# Designing a minibinder against OsmC

The target is osmotically inducible protein OsmC from the Terrabacteria group.

Target sequence: MPTIKSVDLRHEGGMLFRADPSSRHSVSFDDRFSNQGGSPVETILAALGACSAMDVVSIAGKKRQTIEQYEVHVRGSQRDEYPQVFTEIEVTHAFVGRDLSEAAIRRCIELSATKYCPVSAMLSAGATVVHHRYQIWSLGDSPYDSQGEVITTGPYARPDILADQR

Starting binder sequence: QEEKIIEFFKNMYEKAPPSLKAFFLRFLRKQGFDELAESLLENEDEEDKDEIIEELNRFREKKR

The two are predicted to dock like this:
């Protein structure tokens, strides 16, 4: 059965709008000058990060990865001409945990980006290139750190594609 | 034992990408290594330190 999600917005004056989504967690939007609410464009970045992160947390839990600290940093580049779409978005997944498997973490990100996250899928199908990168600090008996990029072009892009693109 | 862990954290911090140094400092503070976190921050060049401090203020609630 299809799931319906909805948002109603009310003009509050000037450029201020209040959004009331079906989940009833309201948010406000405004321009930078009055600044009484968030930016619609930045909210797209927040939605991408949150959607991706929620998938990663869920999948990593099933893979028994012990994550102690997790942040997702999202940076988007807009073109100069209208409409000023994001041409590139960089999503960086930062982890501190214990005895983390880099392969498992990469798989969590890959599955989110290519299978589960509708926001990543919608943006990637359009004019925007979405990059998913990670940084891991793994503590425990055999500590290590590592970083890399998960290629999401095509289904389950292989890790060695990064080496071919140098 | 604790000296070994501190040296490991120092190495991880120094290798960290600049954009993620604040993330790691937040982790150190959460783990109770506040003095180490402060020392690492103070060893940064002034320009880099200002950027890291700005990033450390992310997720902090403003006081009233």
């Amino acid at each position: 059965m299809p799931t319906i999600k909805s948002v109603d917005l009310r003009h509050e004056g000037g450029m201020l709008f209040r959004a009331d989504p079906s989940s009833r967690h309201s948010v406000s939007f405004d321009d930078r000058f009055s600044n009484q609410g968030g930016s619609p464009v930045e909210t797209i970045l927040a939605a991408l990060g949150a959607c991706s992160a929620m998938d990663v947390v869920s999948i990593a839990g099933k893979k028994r990865q012990t994550i102690e600290q997790y942040e997702v940093h999202v940076r988007g580049s807009q073109r100069d001409e209208y409409p000023q779409v994001f041409t590139e978005i960089e999503v960086t997944h930062a982890f501190v945990g214990r005895d983390l498997s880099e392969a498992a973490i990469r798989r969590c990100i890959e599955l989110s980006a290519t299978k589960y996250c509708p926001v990543s899928a919608m943006l990637s199908a359009g004019a925007t290139v979405v990059h998913h990168r990670y940084q891991i600090w793994s503590l425990g008996d055999s500590p290590y750190d590592s970083q890399g990029e998960v290629i999401t072009t095509g289904p389950y892009a292989r890790p060695d594609i990064l080496a071919d693109q140098r | 034992q604790e000296e070994k862990i501190i040296e490991f954290f120092k190495n991880m911090y120094e290798k960290a990408p600049p954009s993620l140094k604040a993330f790691f400092l937040r982790f150190l503070r959460k783990q109770g290594f506040d003095e180490l976190a402060e020392s690492l921050l103070e060893n940064e060049d002034e320009e880099d330190k200002d950027e890291i401090i700005e990033e450390l203020n992310r997720f902090r609630e403003k006081k009233r």

All structures and outcomes here are computed, not measured by experiment.

## The binder's first two helices and their connecting loop

Problem: Assume F8L, F27R and F59L are introduced into the starting binder. Is binding predicted to drop?

Solution: Yes, it is predicted to drop sharply. Originally, binder F8 in helix 1 rests against target L139 and P143, and F27 in helix 2 against target Q69, V96 and L139; loop residue F59 only grazes target E71. The mutant cannot be placed reliably, so a poor match between arginine and this largely nonpolar patch is only a possible cause.

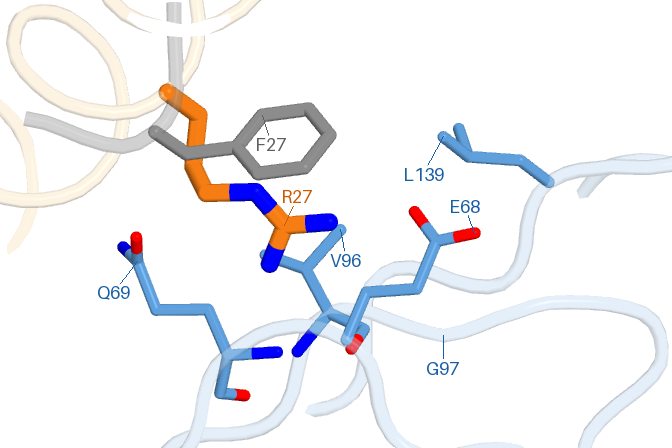
F27R laid onto the earlier pose near target Q69, V96 and L139, with the old side chain gray, the new orange and target residues blue. In every panel, a dashed line is a polar contact in that particular model; the text goes by what most predictions agree on, which may be fewer bonds.

Problem: Is it true that M12A, L20V and F59M leave binding unaffected?

Solution: No, predicted binding falls steeply. Shortening binder M12 loses target L139, and shortening loop residue L20 loses target A94 and W137. Binder K30 also loses its hydrogen bond to the target's E68 backbone. Reduced nonpolar coverage is a plausible cause, though no change is isolated.

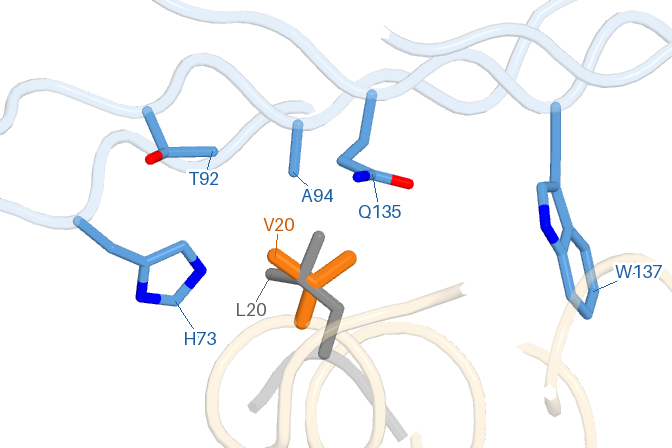
L20V beside target A94, Q135 and W137.

Problem: Is the I5E, F24L, F27Y mutant likely to gain or lose affinity?

Solution: It is predicted to gain affinity and becomes the running best, carrying all three changes forward. Binder position 5, previously without a steady partner, forms a salt bridge with target R98. Y27 keeps the old ring's contacts and adds a hydrogen bond to target E68, while L24 still meets target W137. Either new polar contact could contribute.

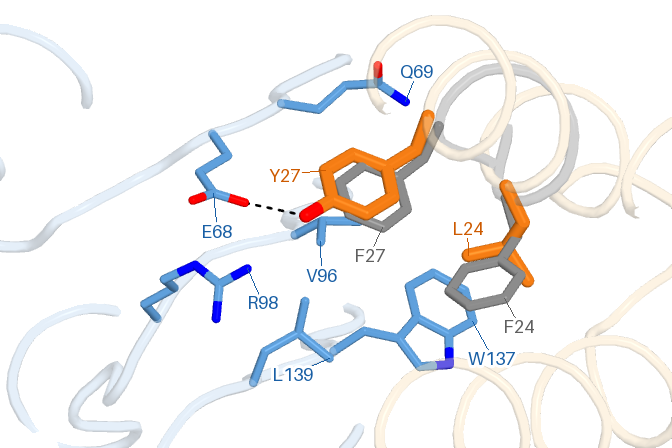
F27Y and F24L among target E68, V96, W137 and L139.

Problem: Assume K4R is added to the running best. Is binding predicted to drop?

Solution: No, it is predicted to stay about level, and the change is not kept. Neither lysine nor arginine at this helix 1 position steadily contacts the target.

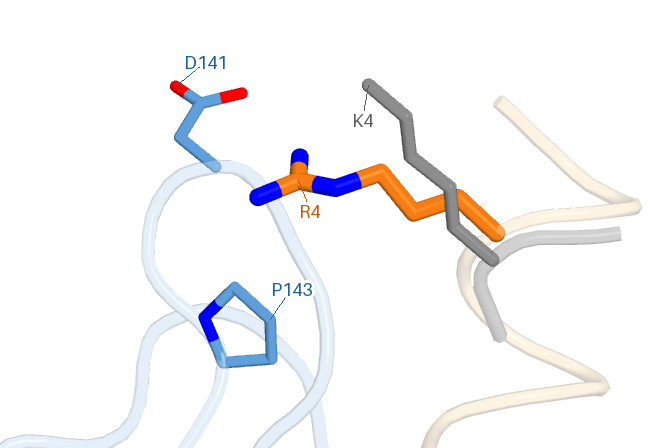
K4R with target D141 and P143.

Problem: Is it true that E5F leaves binding unaffected?

Solution: No, modelled binding drops. The binder trades its salt bridge with target R98 for nonpolar contact with target L139. This lone change suggests that the charge pair is worth more here than an extra ring.

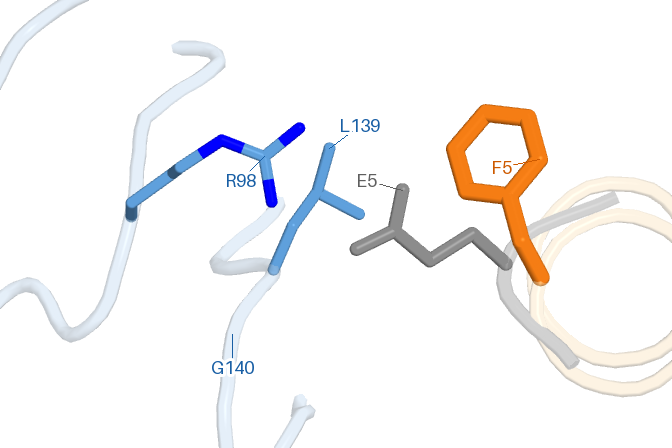
E5F near target R98 and L139.

## Helix 2, its neighbors and the target's strands

Problem: Is the P17N, F23L, L24F mutant likely to gain or lose affinity?

Solution: It is predicted to lose a great deal. Binder F23 spans target Q69 to E71, A94 to V96, and W137, with a backbone hydrogen bond to Q69. Leucine retains only target A94, V96 and W137. N17 gains a hydrogen bond to target Q147 and F24 keeps target W137, so losing the ring at 23 seems the likeliest cause.

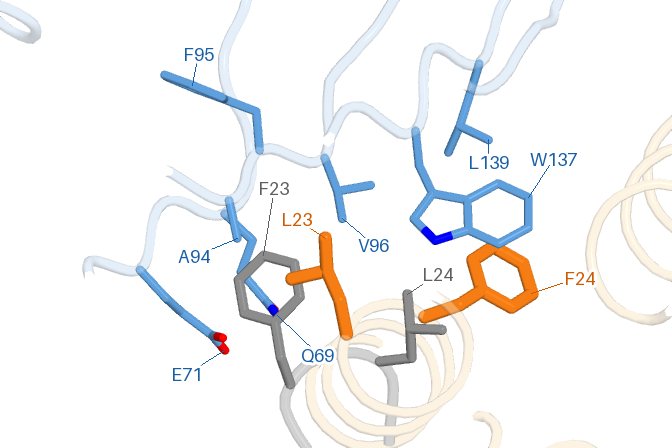
F23L and L24F by target Q69, V96 and W137.

Problem: Assume R26E is introduced. Is binding predicted to drop?

Solution: Yes, a large drop is predicted. Binder R26 forms a salt bridge with target E71, and glutamate would put two negative charges together. Repulsion is a reasonable inference, although the mutant has no dependable bound structure.

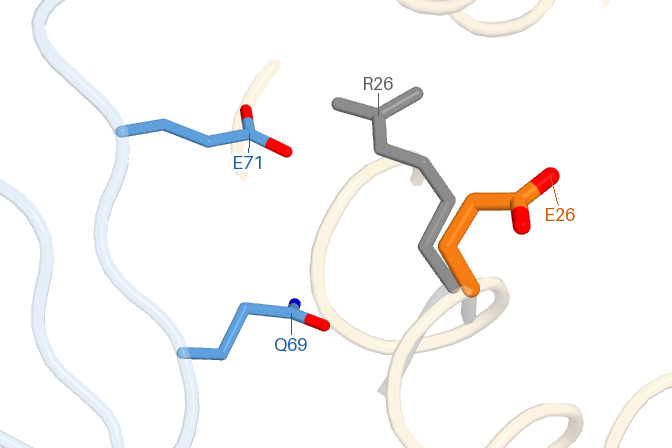
R26E laid onto the earlier pose beside target Q69 and E71.

Problem: Is it true that F23E, R26M and K30Y leave binding unaffected?

Solution: No, computed binding is far weaker, and the binder sits differently. Position 23 leaves its broad patch to pair with target R98 and touch L139. M26 and Y30 lose the links to target E71 and E68. The new salt bridge apparently cannot replace helix 2's former contacts.

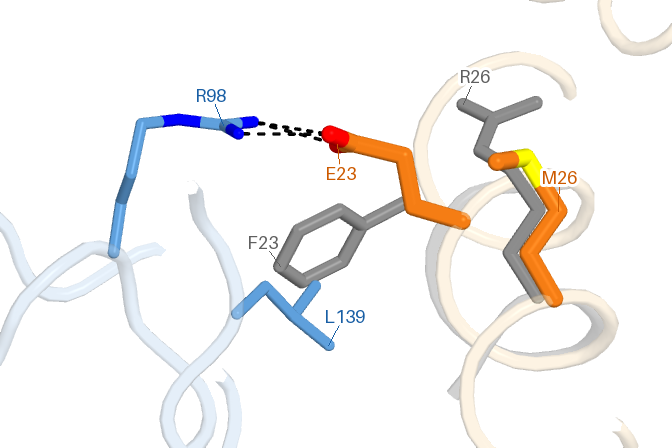
F23E and R26M with target R98 and L139, the old binder laid onto the new pose.

Problem: Is the F9Y, R26A, K30R mutant likely to gain or lose affinity?

Solution: A heavy loss is expected. In the running best, F9 brushes target V96 and L139, and K30 bonds to the target's E68 backbone. The mutant's placement is uncertain, but alanine cannot preserve R26's salt bridge with target E71, making that change a natural suspect.

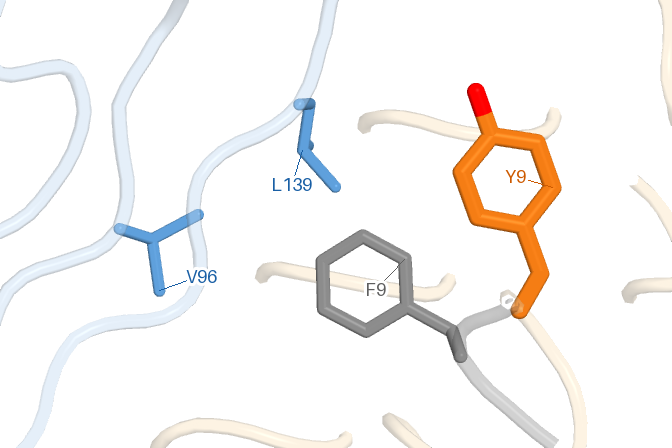
F9Y near target V96 and L139.

Problem: Assume F8Y, A16V and Y27R are introduced. Is binding predicted to drop?

Solution: Yes, it is predicted to drop greatly. Beforehand, binder F8 lies against target L139, P143 and Y144, A16 skims target W137, and Y27 covers target V96 and L139. No trustworthy arrangement emerges for the mutant. Both mutants with arginine at 27 behave this way, hinting that a ring suits the site better, though neither isolates it.

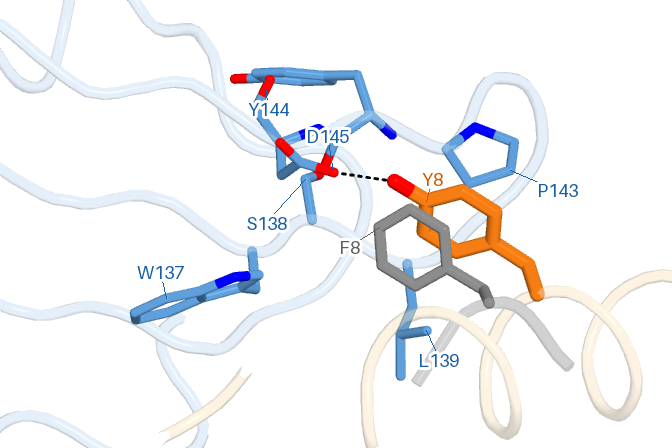
F8Y beside target L139, P143 and Y144.

## The connecting loop and the surface around target W137

Problem: Is it true that L20F leaves binding unaffected?

Solution: No, predicted binding rises, and this mutant becomes the running best. Leucine touches target Q135 and W137; phenylalanine keeps both and also reaches target H73, T92 and A94. Binder M12 gains contact with target L139 too. The larger ring probably covers strand surface that leucine leaves open.

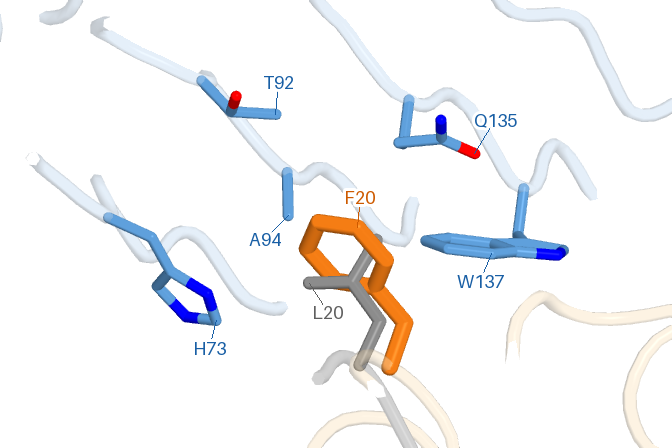
L20F among target H73, T92, A94, Q135 and W137.

Problem: Is the K15L, F20L, Y27F mutant likely to gain or lose affinity?

Solution: It is predicted to lose affinity. Binder L20 gives up target H73, T92 and A94, F27 loses the hydrogen bonds to target E68 and Q69, and L15 loses a faint contact with target D145. The two reversions plausibly explain the decline, in unknown shares.

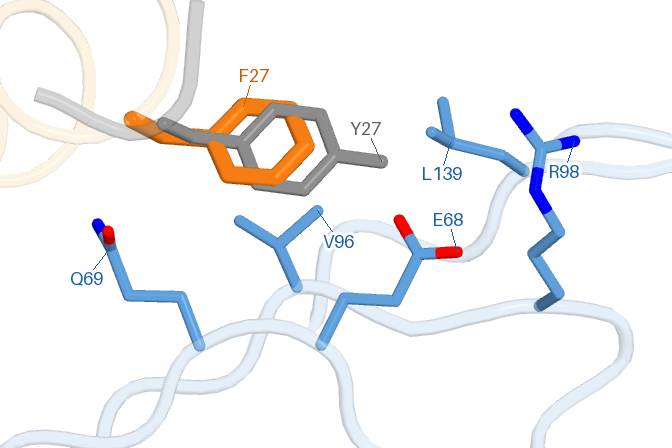
Y27F beside target E68, Q69 and V96.

Problem: Assume M12F, S19E and F59Y are introduced. Is binding predicted to drop?

Solution: No, it is predicted to hold roughly steady, and the running best stands. Binder F12 covers much the same surface as methionine, exchanging target P143 for S138. E19 and Y59 make only glancing contact with target H73 and E71, respectively.

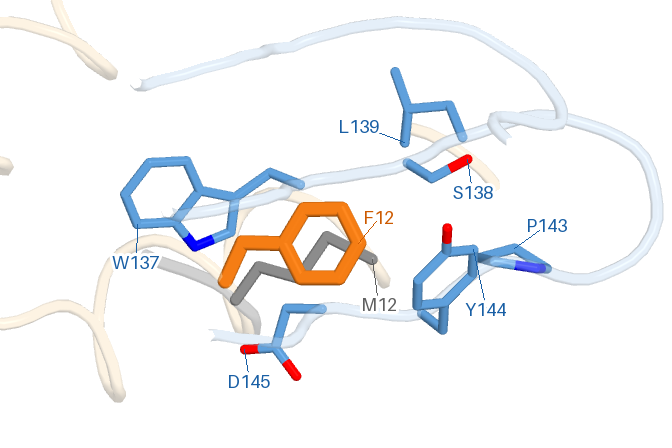
M12F against target W137, S138, L139 and Y144.

Problem: Is it true that A16E, P17K and Y27W leave binding unaffected?

Solution: No, modelled binding weakens. Binder W27 preserves tyrosine's contacts, while K17 loses proline's light touch on the target. E16 adds a hydrogen bond to target W137 but brings negative charge close to target D145, and binder F9 and M12 lose target L139. Repulsion or looser helix 1 packing could be responsible.

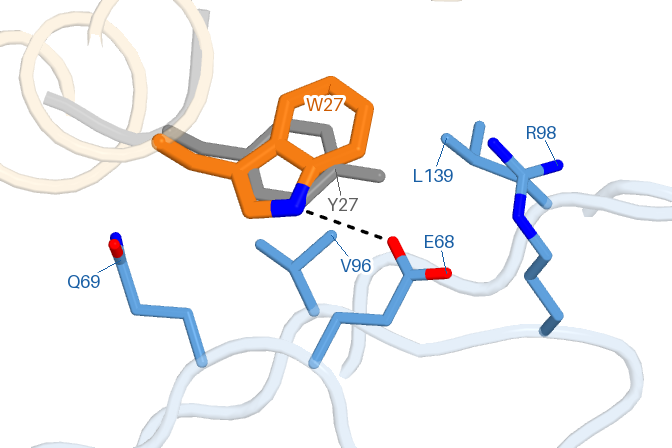
Y27W near target E68, Q69, V96 and L139.

Problem: Is the A16M, P17V, F23Y mutant likely to gain or lose affinity?

Solution: It is expected to lose affinity. The binder shifts: M16 reaches target V96, V17 leans on target W137, and Y23 leaves most of phenylalanine's patch, touching target E68, V96 and L139. Binder E5 loses its salt bridge with target R98. Extra bulk at 16 or 23 may force the move.

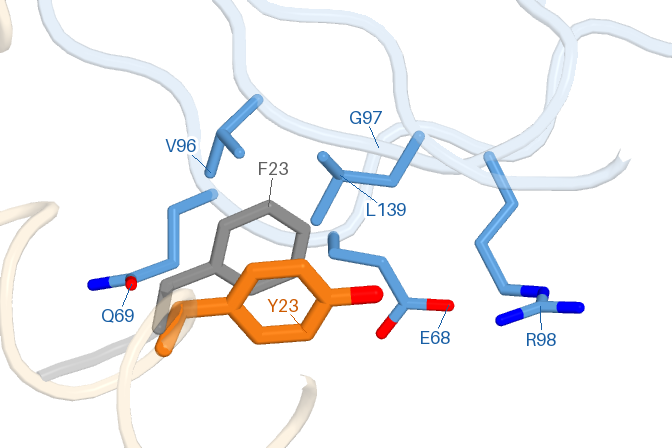
F23Y with target E68, V96 and L139, the old binder laid onto the new pose.

Problem: Assume E5R, A16M and F23L are introduced. Is binding predicted to drop?

Solution: Yes, the predicted drop is severe. Binder R5 loses the pairing with target R98, and M16 again reaches target V96 in a shifted pose. L23 meets only target E68, Q69 and V96, while F20 loses target H73 and T92. These losses probably add up.

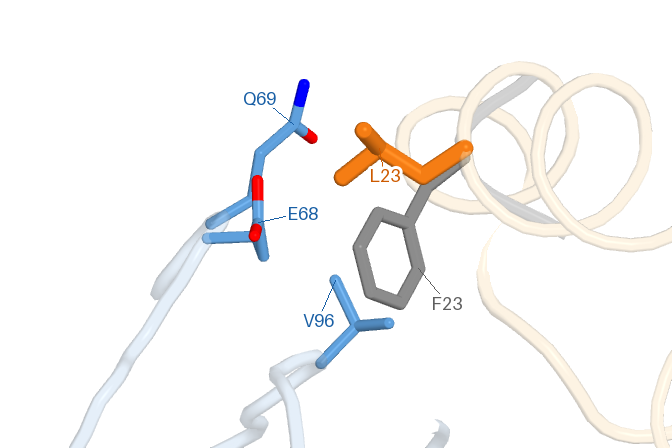
F23L with target E68, Q69 and V96, the old binder laid onto the new pose.

## Helix 1 and target P143 to D145

Problem: Is it true that F8T, K15R and N43G leave binding unaffected?

Solution: No, computed binding improves, and all three changes enter the running best. Where lysine only grazes target D145, binder R15 forms a salt bridge. T8 keeps the contact with target P143, and position 43 in helix 3 has no steady contact either way. Arginine's longer reach is a plausible explanation, but it is not tested alone.

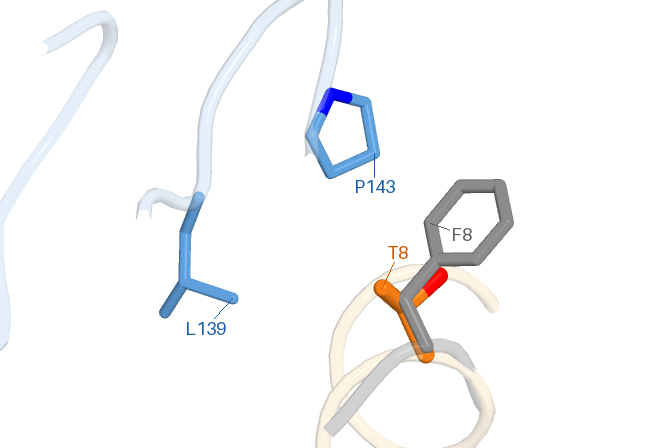
F8T near target L139 and P143.

Problem: Is the K4R, M12F, K30R mutant likely to gain or lose affinity?

Solution: Likely neither; predicted affinity holds, and the changes are not kept. Binder R30 retains the bond to the target's E68 backbone and adds one to Q69, F12 still covers target W137, L139 and Y144, and R4 finds no steady partner. Binder E5 no longer touches target L139. An added hydrogen bond need not bring a net gain.

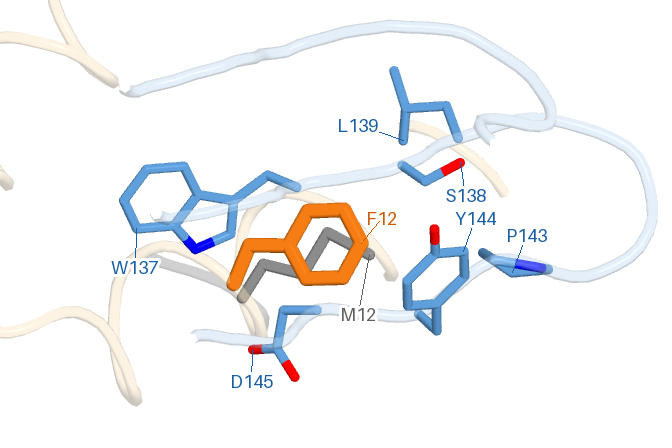
M12F beside target W137, L139, Y144 and D145.

## The whole interface

The best design carries I5E, F8T, K15R, L20F, F24L, F27Y and N43G. It is predicted to bind far better than the starting binder, with a confidently modelled interface.

Final binder sequence: QEEKEIETFKNMYERAPPSFKAFLLRYLRKQGFDELAESLLEGEDEEDKDEIIEELNRFREKKR

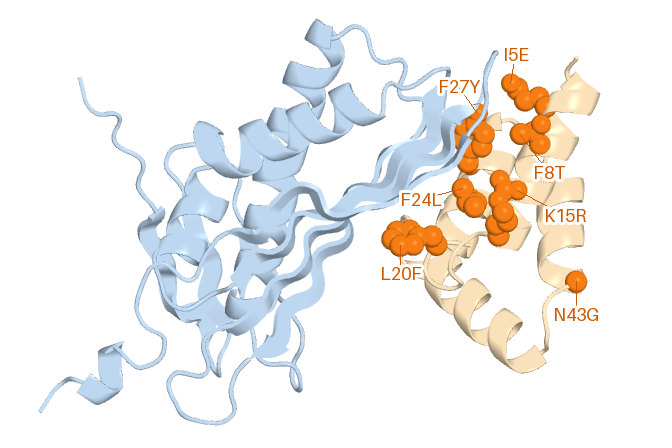
The final complex, with the target pale blue, the binder pale orange and side chains that differ from the start as orange spheres.

The predictions favor an aromatic center laid across the target's strands. Binder F20 reaches from target H73 to W137, F23 spans the surface around target Y70 and F95, and Y27 covers target V96 and L139 while hydrogen bonding to E68. Nonpolar residues at binder positions 9, 12 and 24 complete the cover of target W137 and L139, with methionine or phenylalanine tolerated at 12.

Around that center, they favor complementary charges: binder E5 opposite target R98, binder R26 opposite target E71 and, less certainly, binder R15 opposite target D145. Lysine or arginine at binder position 30 can bond to the target's E68 backbone.

Single changes argue against reversing the charge at 26 or replacing the acid at 5 with phenylalanine. Combined changes suggest also avoiding replacement of F23, a smaller side chain at 20, arginine at 27, and a bulky or acidic residue in place of A16.